# Shaping a nanobody against a Mesorhizobium response regulator

The starting design is a 121-residue nanobody (VHH) that settles into no reliable position on its target, a response regulator from Mesorhizobium, possibly represented here by a single domain. All structures and mutation effects come from computation, not from experiment.

Target sequence: MGVEKQTVLVLEDEVLISMDVEEALIEAGFHVAALRSCVDAAAFLADHRPDAAVLDVRLTDGDCSAIARHLVDQGVPFVVHTGMISEGQDPVFLLGARVTKPAGATAIVDRVKALLTVA

Starting nanobody: QVQLQESGGGLEQPGGSLRLSCATSGVNARIYGMGWYRQAPGKQRELVATFPFVYTINYADFVEGRFTISRDNAKNTVYLQMNGLRPEDTAVYYCHAVIFNYPLDEFLQYWGQGTQVTVSS

Predicted structure:
Amino acid sequence: MGVEKQTVLVLEDEVLISMDVEEALIEAGFHVAALRSCVDAAAFLADHRPDAAVLDVRLTDGDCSAIARHLVDQGVPFVVHTGMISEGQDPVFLLGARVTKPAGATAIVDRVKALLTVA
Amino acid sequence: QVQLQESGGGLEQPGGSLRLSCATSGVNARIYGMGWYRQAPGKQRELVATFPFVYTINYADFVEGRFTISRDNAKNTVYLQMNGLRPEDTAVYYCHAVIFNYPLDEFLQYWGQGTQVTVSS
């Protein structure tokens, strides 16, 4: 049984960053669900389970800690793509692999691959 | 109520080994992961390793395969086996835990007091 392309949820509201990450992930062989809000991510997760996620800690509609909690409950590993380390971040984000902005999209792809190489 | 207690630090020579331990107590909530951070004088605290209990262990790049985080069968203690120690590993090493508090319906984090690791130059 072969494995079809794995799906990566990308939750990022900065358009250029989202495009760069999405393009790099597609080139690396992933399907990408690129979403820009916590509301859209919640709707996606109600019907889908991605294989991994790339999360920004803060989006236009607020802190996406509920999304991160859902991913933890579903056993979905994630990368945290954050511009700043903040004392106010929900500790759930510490369960993910961190890549600090403005790291290149290659760094994110490498971390996603590392997360997905463990059964 | 939750307390993290580190032990196992000390002075070592380059190329040597140390094993850090972190025991938890006072936990009445689910622990989602534990990890180790370090802070050298004049530097920011930085991640060494995290063990999200349902996910892949994650190591900082500088570890370069020299350190291994593990958990005992009782699951109240995590360890950091440190091999191939270098002078730049000199720092205070802190145990860290992420715990879900059901009454508060939120994730909380806790830090230990820290244990000094010194690698002679």

Residues are numbered sequentially along each chain, without an antibody numbering scheme. Each candidate is made from, and compared with, the best design so far, called the template. Mutations are always in the nanobody.

## 1. What does tyrosine do at position 105?

The predicted effect of p.Asp105Tyr, in CDR3, is negative. Neither the acidic nor the aromatic version has a dependable pose, so contacts cannot explain the difference. Asp105 stays.

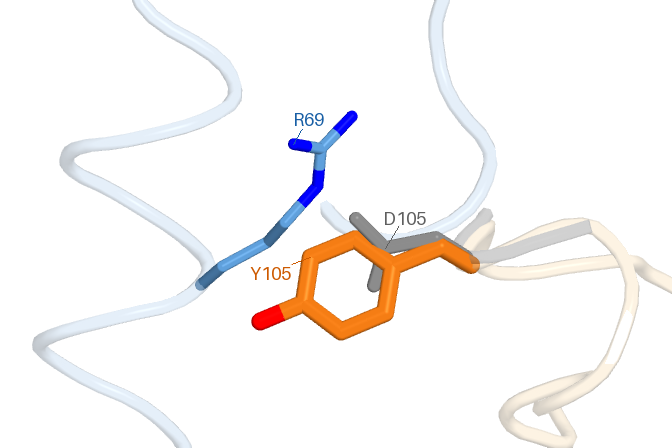
The p.Asp105Tyr site with target Arg69; in the close-ups, old side chains are gray, new ones orange and target residues blue. Each close-up shows one of several predicted models, with close polar atoms joined by dashes; some don't hold up in repeat predictions, and the text doesn't count them.

## 2. How does tyrosine fare at position 98?

Also in CDR3, p.Val98Tyr is predicted to be deleterious. The nanobody's placement is uncertain with either side chain, leaving the cause open, and the template keeps valine.

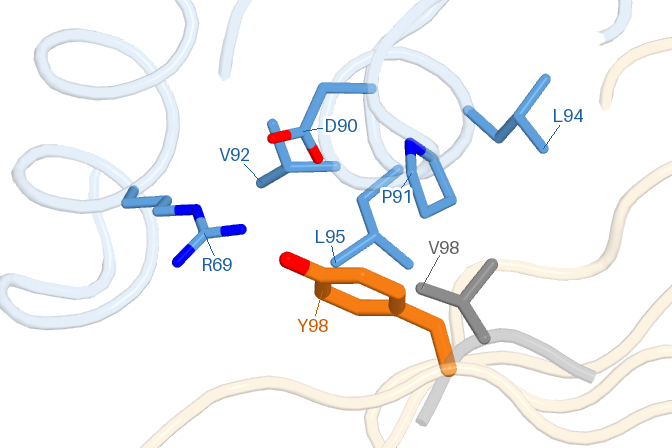
The p.Val98Tyr site with target Arg69, Pro91, Leu94 and Leu95.

## 3. What happens when leucine replaces Pro52?

The CDR2 mutation p.Pro52Leu is predicted to strengthen binding. A defined pose now emerges, with Leu52 resting on target Leu95, Gly96 and Ala97, where a helix gives way to a strand. Leucine's nonpolar reach plausibly suits this patch, and removing proline may also free the loop. This candidate becomes the template.

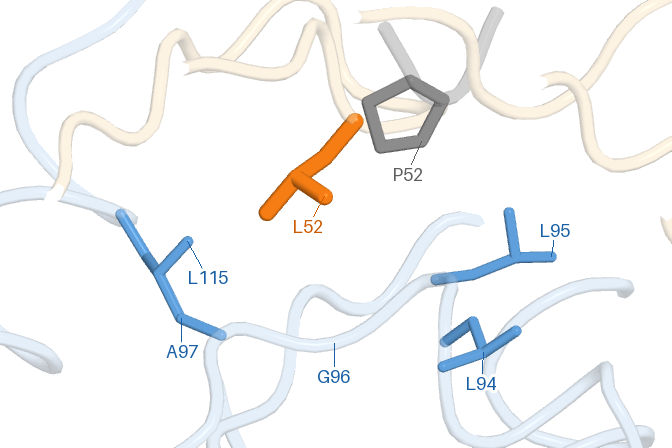
The p.Pro52Leu site with target Leu95, Gly96 and Ala97.

## 4. Can isoleucine stand in for Tyr32?

In CDR1, p.Tyr32Ile has a strongly negative predicted effect. Tyr32 lies against target Val72 and Leu95, whereas the isoleucine version has no reliable pose. Hydrophobicity alone seems insufficient, and the ring's shape may matter. Tyr32 is retained.

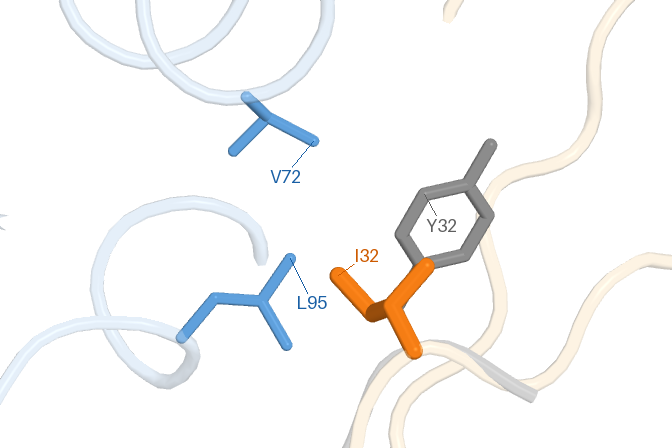
The p.Tyr32Ile variant laid onto the template's pose, with target Val72 and Leu95.

## 5. What follows from glycine at position 107?

The mutation p.Phe107Gly is predicted to weaken binding sharply. This CDR3 phenylalanine covers target Arg69, Pro91, Val92 and Leu95, all in helices. With glycine the pose becomes uncertain, suggesting that the ring is a hydrophobic anchor. The template keeps it.

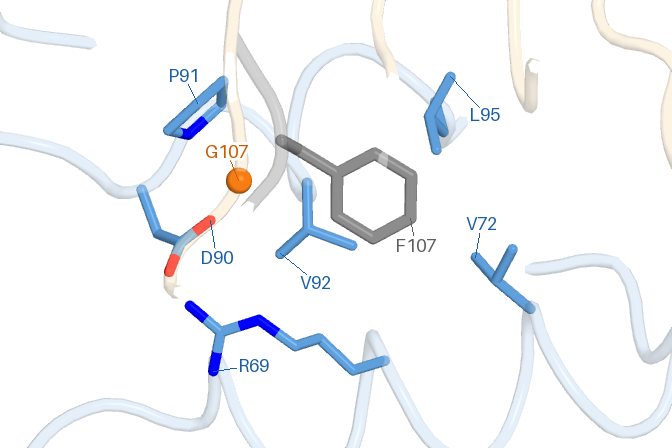
The p.Phe107Gly site with target Arg69, Pro91, Val92 and Leu95.

## 6. How does glutamate compare with Asn58?

A large benefit is predicted for p.Asn58Glu, in CDR2. Asparagine hydrogen-bonds to target Arg111. Glutamate forms a salt bridge with it, hydrogen-bonds to the backbone of target Arg98 and touches Ala97. A negative charge appears well matched to this arginine-bearing region.

Elsewhere, the nanobody's framework Tyr37 gains a hydrogen bond to target Arg98, while its Phe53 and Phe107 reach target Pro77 and Val72, respectively. This candidate is the new template.

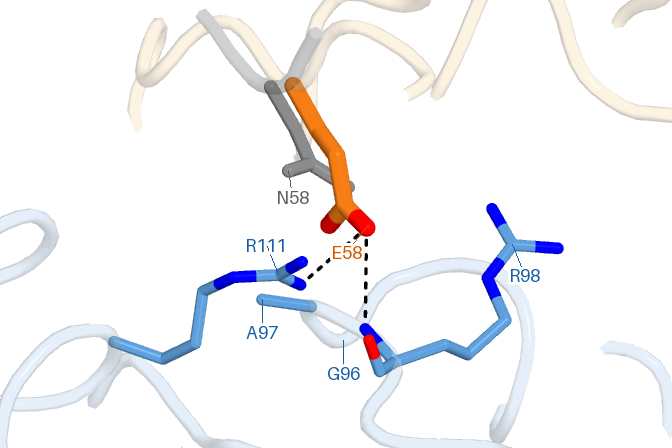
The p.Asn58Glu site with target Ala97, Arg98 and Arg111.

## 7. What does lysine do at position 108?

The CDR3 mutation p.Leu108Lys is predicted to be neutral. Both side chains only graze target Pro91, which may be why a charge is tolerated. The nanobody's Thr56 picks up a contact with target Val118, but the template is unchanged.

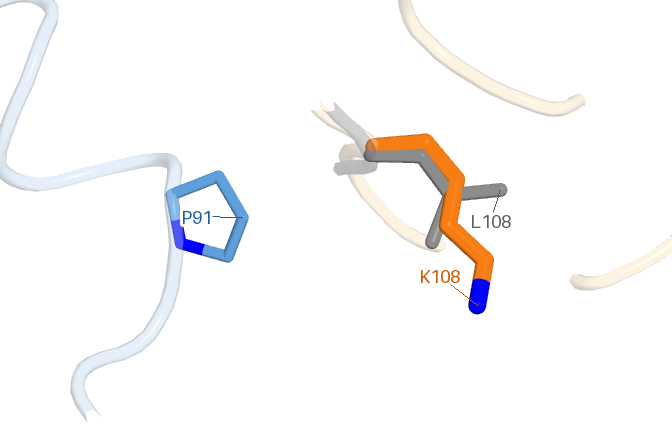
The p.Leu108Lys site with target Pro91.

## 8. How does tyrosine fare in place of Gly33?

In CDR1, p.Gly33Tyr is predicted to be highly deleterious. Glycine only brushes target Leu95, while tyrosine presses against both Leu94 and Leu95. The added contact does not explain the loss; the ring may crowd its neighbors, or the loop may need glycine's flexibility. Gly33 stays.

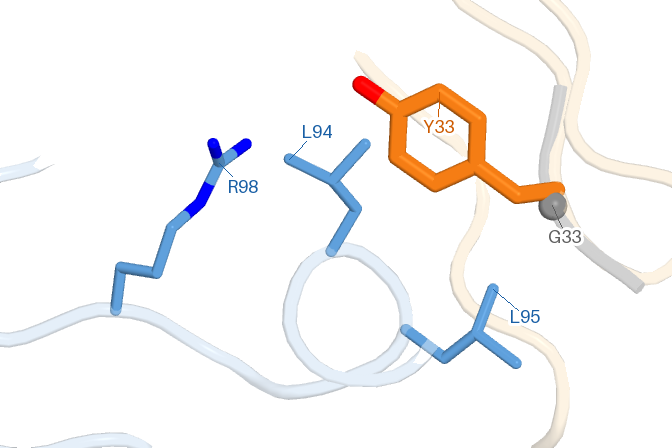
The p.Gly33Tyr site with target Leu94, Leu95 and Arg98.

## 9. And lysine at the same position?

The predicted effect of p.Gly33Lys is also strongly negative. Glycine's light touch on target Leu95 gives way to a complex with no dependable pose. Two chemically different large residues fare badly here, pointing to limited room or a backbone that needs glycine. The candidate is dropped.

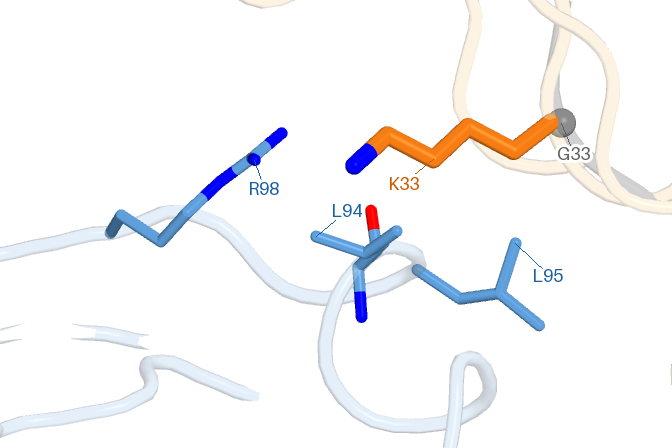
The p.Gly33Lys variant laid onto the template's pose, with target Leu94, Leu95 and Arg98.

## 10. What changes with valine at position 52?

Binding is predicted to weaken with p.Leu52Val. Leucine spans target Leu95, Gly96 and Ala97, but the shorter valine reaches only Leu95. The nanobody's Phe53 also loses target Gly75 and Leu95, and Glu58 loses its hydrogen bond to the Arg98 backbone. Leucine's length seems to help seat CDR2, and it stays.

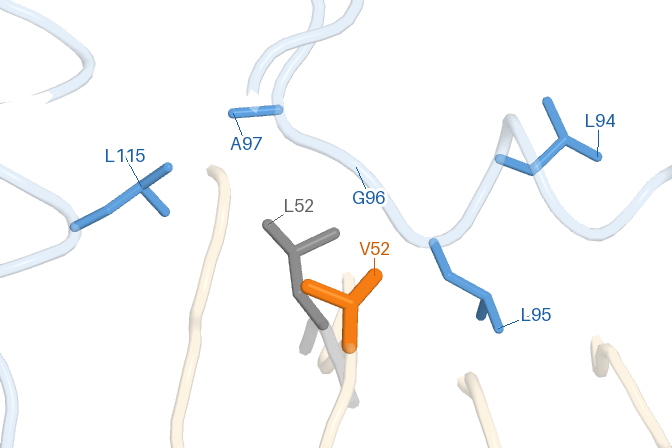
The p.Leu52Val site with target Leu95, Gly96 and Ala97.

## 11. How does asparagine compare with Leu52?

The mutation p.Leu52Asn is predicted to be deleterious. Asparagine touches target Leu95 and hydrogen-bonds to its backbone, but gives up Gly96 and Ala97. The nanobody's Phe53 and Phe107 lose target Pro77 and Val72, respectively. One polar bond apparently cannot replace the broader nonpolar fit, so Leu52 remains.

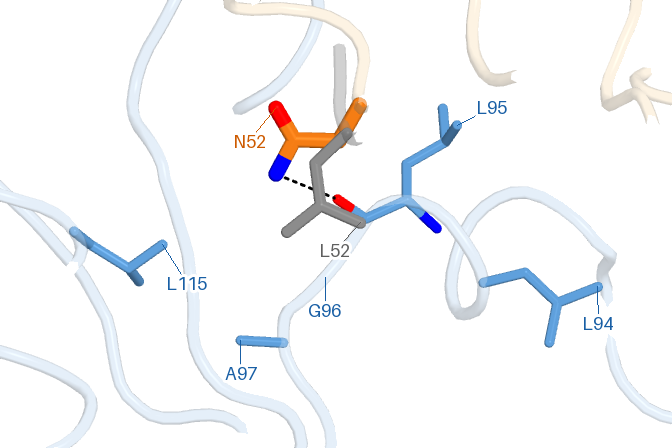
The p.Leu52Asn site with target Leu95, Gly96 and Ala97.

## 12. What does tryptophan do at position 100?

Essentially no change is predicted for p.Phe100Trp, in CDR3. Either ring leans on target Arg69, so the larger one finds no new partner, and the nanobody's Phe107 loses its contacts with Arg69 and Val72. The template keeps phenylalanine.

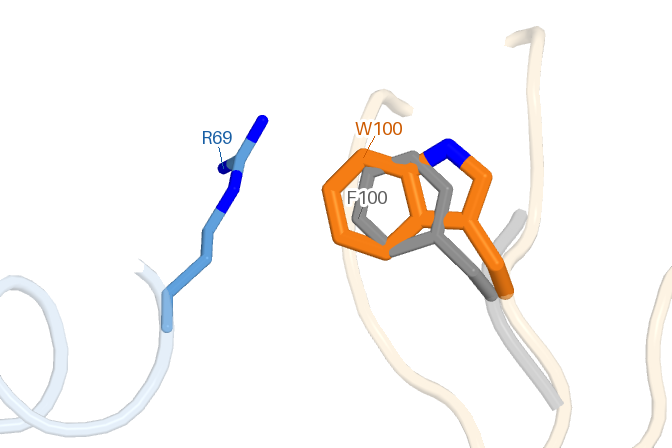
The p.Phe100Trp site with target Arg69.

## 13. Does the length of the acid at position 58 matter?

The predicted effect of p.Glu58Asp is neutral. Aspartate preserves the contact with target Ala97, the hydrogen bond to the Arg98 backbone and the salt bridge with Arg111. The nanobody's Thr56 gains target Val118 while Phe53 loses Pro77. Charge seems to matter more than length, and Glu58 stays.

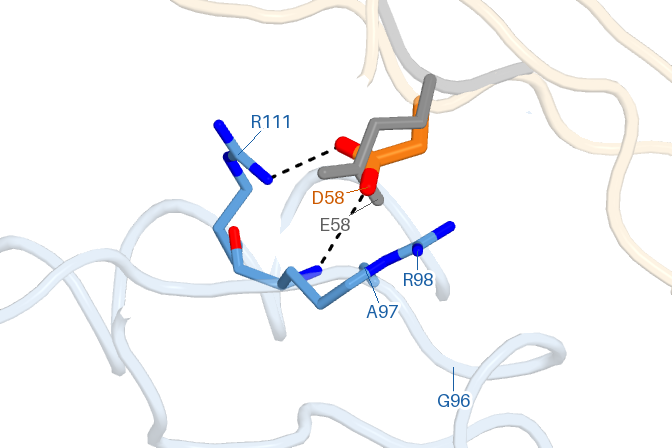
The p.Glu58Asp site with target Ala97, Arg98 and Arg111.

## 14. What happens when positions 55 and 108 change together?

Together, p.Tyr55Asp and p.Leu108Lys are predicted to be beneficial. Position 55, in CDR2, makes no lasting target contact before or after, and position 108 still just skims target Pro91, so contacts do not account for the gain. Lys108 alone was neutral on this template, which points to Asp55 or to the combination. Both mutations are carried forward.

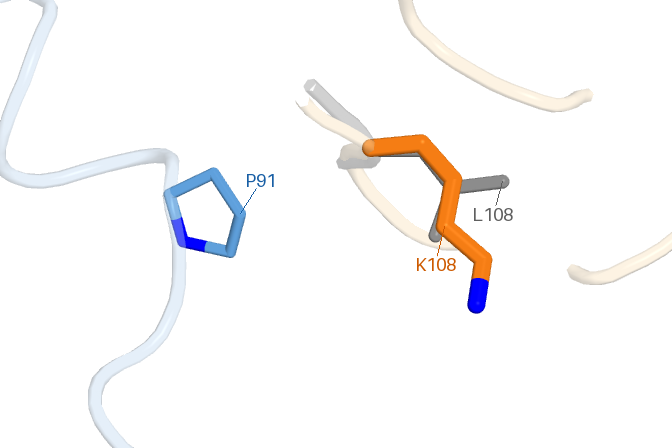
The p.Leu108Lys site in the double mutant, with target Pro91.

## 15. How do lysine at 52 and isoleucine at 56 fare together?

The CDR2 pair p.Leu52Lys and p.Thr56Ile has a negative predicted effect. In this template Leu52 rests on target Gly96 and Ala97; lysine instead touches Leu95 and hydrogen-bonds to the backbones of Leu94 and Gly96. Thr56 meets target Leu115 and Val118, but isoleucine keeps only Leu115.

The nanobody's Val54 gains target Gly75, while Tyr37 loses its bond to target Arg98 and Phe53 loses Pro77. Neither mutation can be blamed individually, and neither is kept.

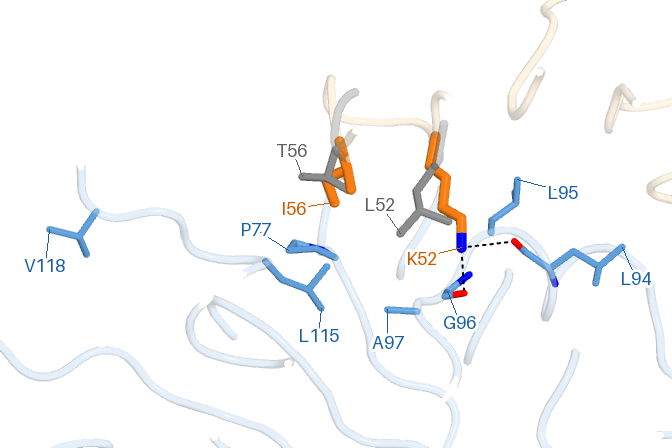
The p.Leu52Lys and p.Thr56Ile sites with target Leu94, Leu95, Gly96, Ala97, Leu115 and Val118.

## 16. What follows from glycine at position 53?

In CDR2, p.Phe53Gly is predicted to weaken binding greatly. Phenylalanine nestles among target Val72, Gly75, Val76, Pro77, Phe78 and Leu95, whereas glycine holds no persistent contact. The ring probably fills a hydrophobic recess where helices, a loop and a strand meet. Phe53 stays.

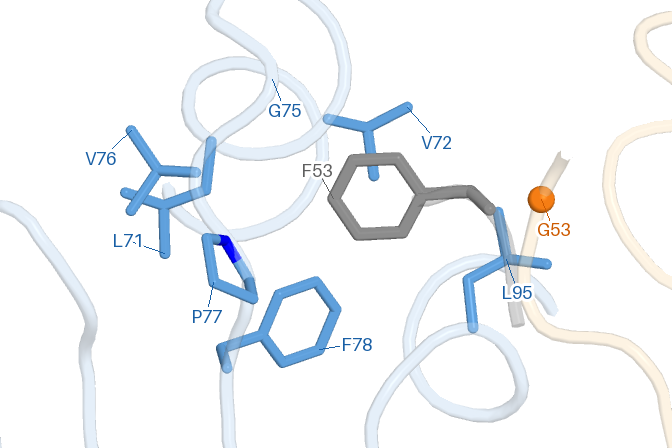
The p.Phe53Gly site with target Val72, Gly75, Val76, Pro77, Phe78 and Leu95.

## 17. How does glycine compare with Tyr32?

A negative effect is predicted for p.Tyr32Gly. Tyrosine covers target Val72 and Leu95, while glycine scarcely reaches Leu95. Losing the ring is again the likely cost. Why isoleucine suffered more is unclear, though it was tried on an earlier template. Tyr32 is kept.

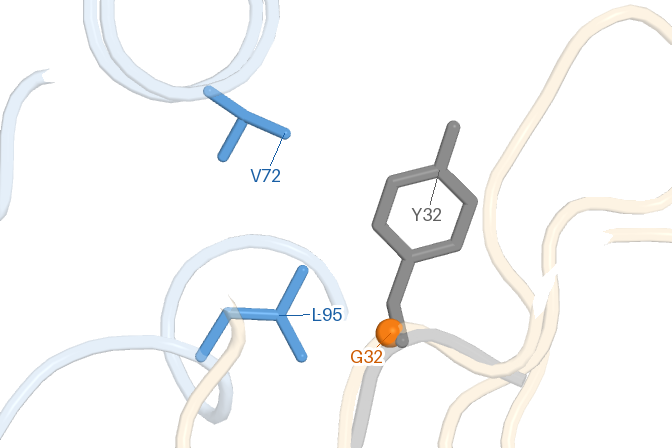
The p.Tyr32Gly site with target Val72 and Leu95.

## 18. What does leucine do at position 54?

The CDR2 mutation p.Val54Leu is predicted to strengthen binding. Valine touches target Pro77, and leucine extends to Gly75 as well. The longer side chain seems to cover this target loop better, although the nanobody's Phe53 gives up Val76. This candidate becomes the template.

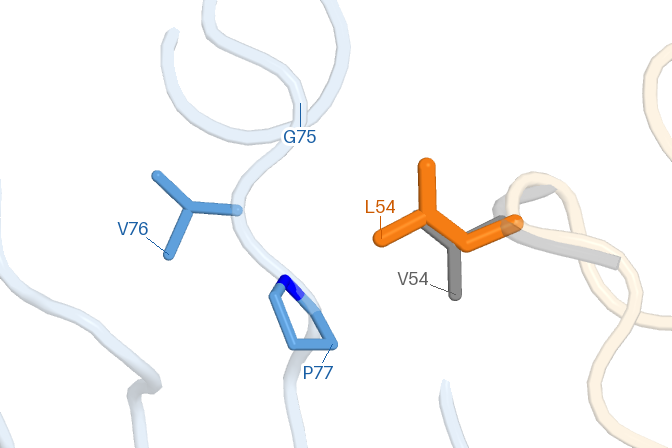
The p.Val54Leu site with target Gly75, Val76 and Pro77.

## 19. Can serine stand in for Phe53?

The mutation p.Phe53Ser is predicted to be deleterious. Serine keeps target Leu95 but loses Val72, Gly75, Pro77 and Phe78, and the nanobody's Thr56 slips off target Val118. Like glycine, serine is probably too small for this nonpolar patch. The template stands.

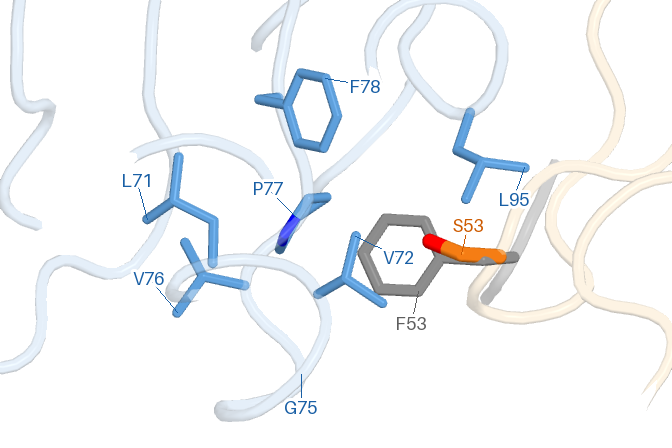
The p.Phe53Ser site with target Val72, Gly75, Pro77, Phe78 and Leu95.

## The resulting design

Candidate 18 is the best overall, carrying p.Pro52Leu, p.Val54Leu, p.Tyr55Asp, p.Asn58Glu and p.Leu108Lys. It is predicted to bind far better than the starting nanobody, with a confidently modelled interface.

Final nanobody: QVQLQESGGGLEQPGGSLRLSCATSGVNARIYGMGWYRQAPGKQRELVATFLFLDTIEYADFVEGRFTISRDNAKNTVYLQMNGLRPEDTAVYYCHAVIFNYPLDEFKQYWGQGTQVTVSS

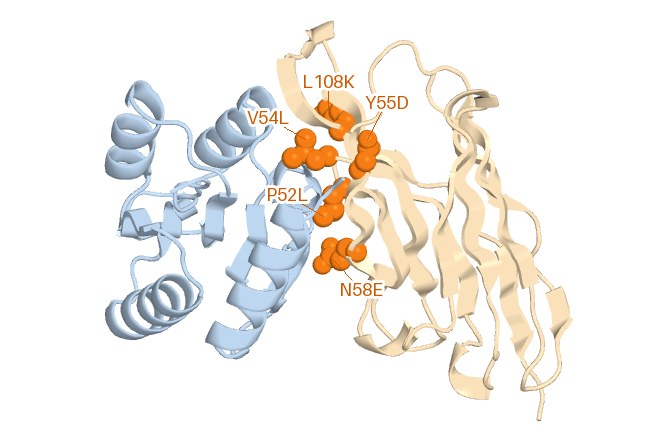
The whole final complex, with the target pale blue, the nanobody pale orange and side chains that differ from the start as orange spheres.

## What this target wants from a binder

The predictions favor hydrophobic coverage around target Leu95, which the nanobody's Tyr32, Leu52, Phe53, Val98 and Phe107 all touch. Aromatic rings are preferred at 32, 53 and 107. Leucine suits position 52, where it reaches target Gly96 and Ala97, and position 54, where it covers Gly75 and Pro77.

Beside this core, they favor an acid at position 58, either glutamate or aspartate. Its salt bridge is with target Arg111 in earlier models and target Arg98 in the final one, where Tyr37 also hydrogen-bonds to Arg98. At the edges, the nanobody's Thr56 meets target Leu115 and Val118, Gln109 meets Pro91, and the Asp105 backbone hydrogen-bonds to Arg69. Asp55 with Lys108 is favored for reasons the contacts do not reveal.

The predictions argue against stripping away the anchoring rings, putting a shorter or polar residue at 52, or placing a large side chain at Gly33. Tyrosine at 98 or 105 is also disfavored, though tried only before a pose emerged. Extra contacts or hydrogen bonds do not by themselves improve predicted binding; the favored side chains appear to fit their own patch while leaving the main anchors seated.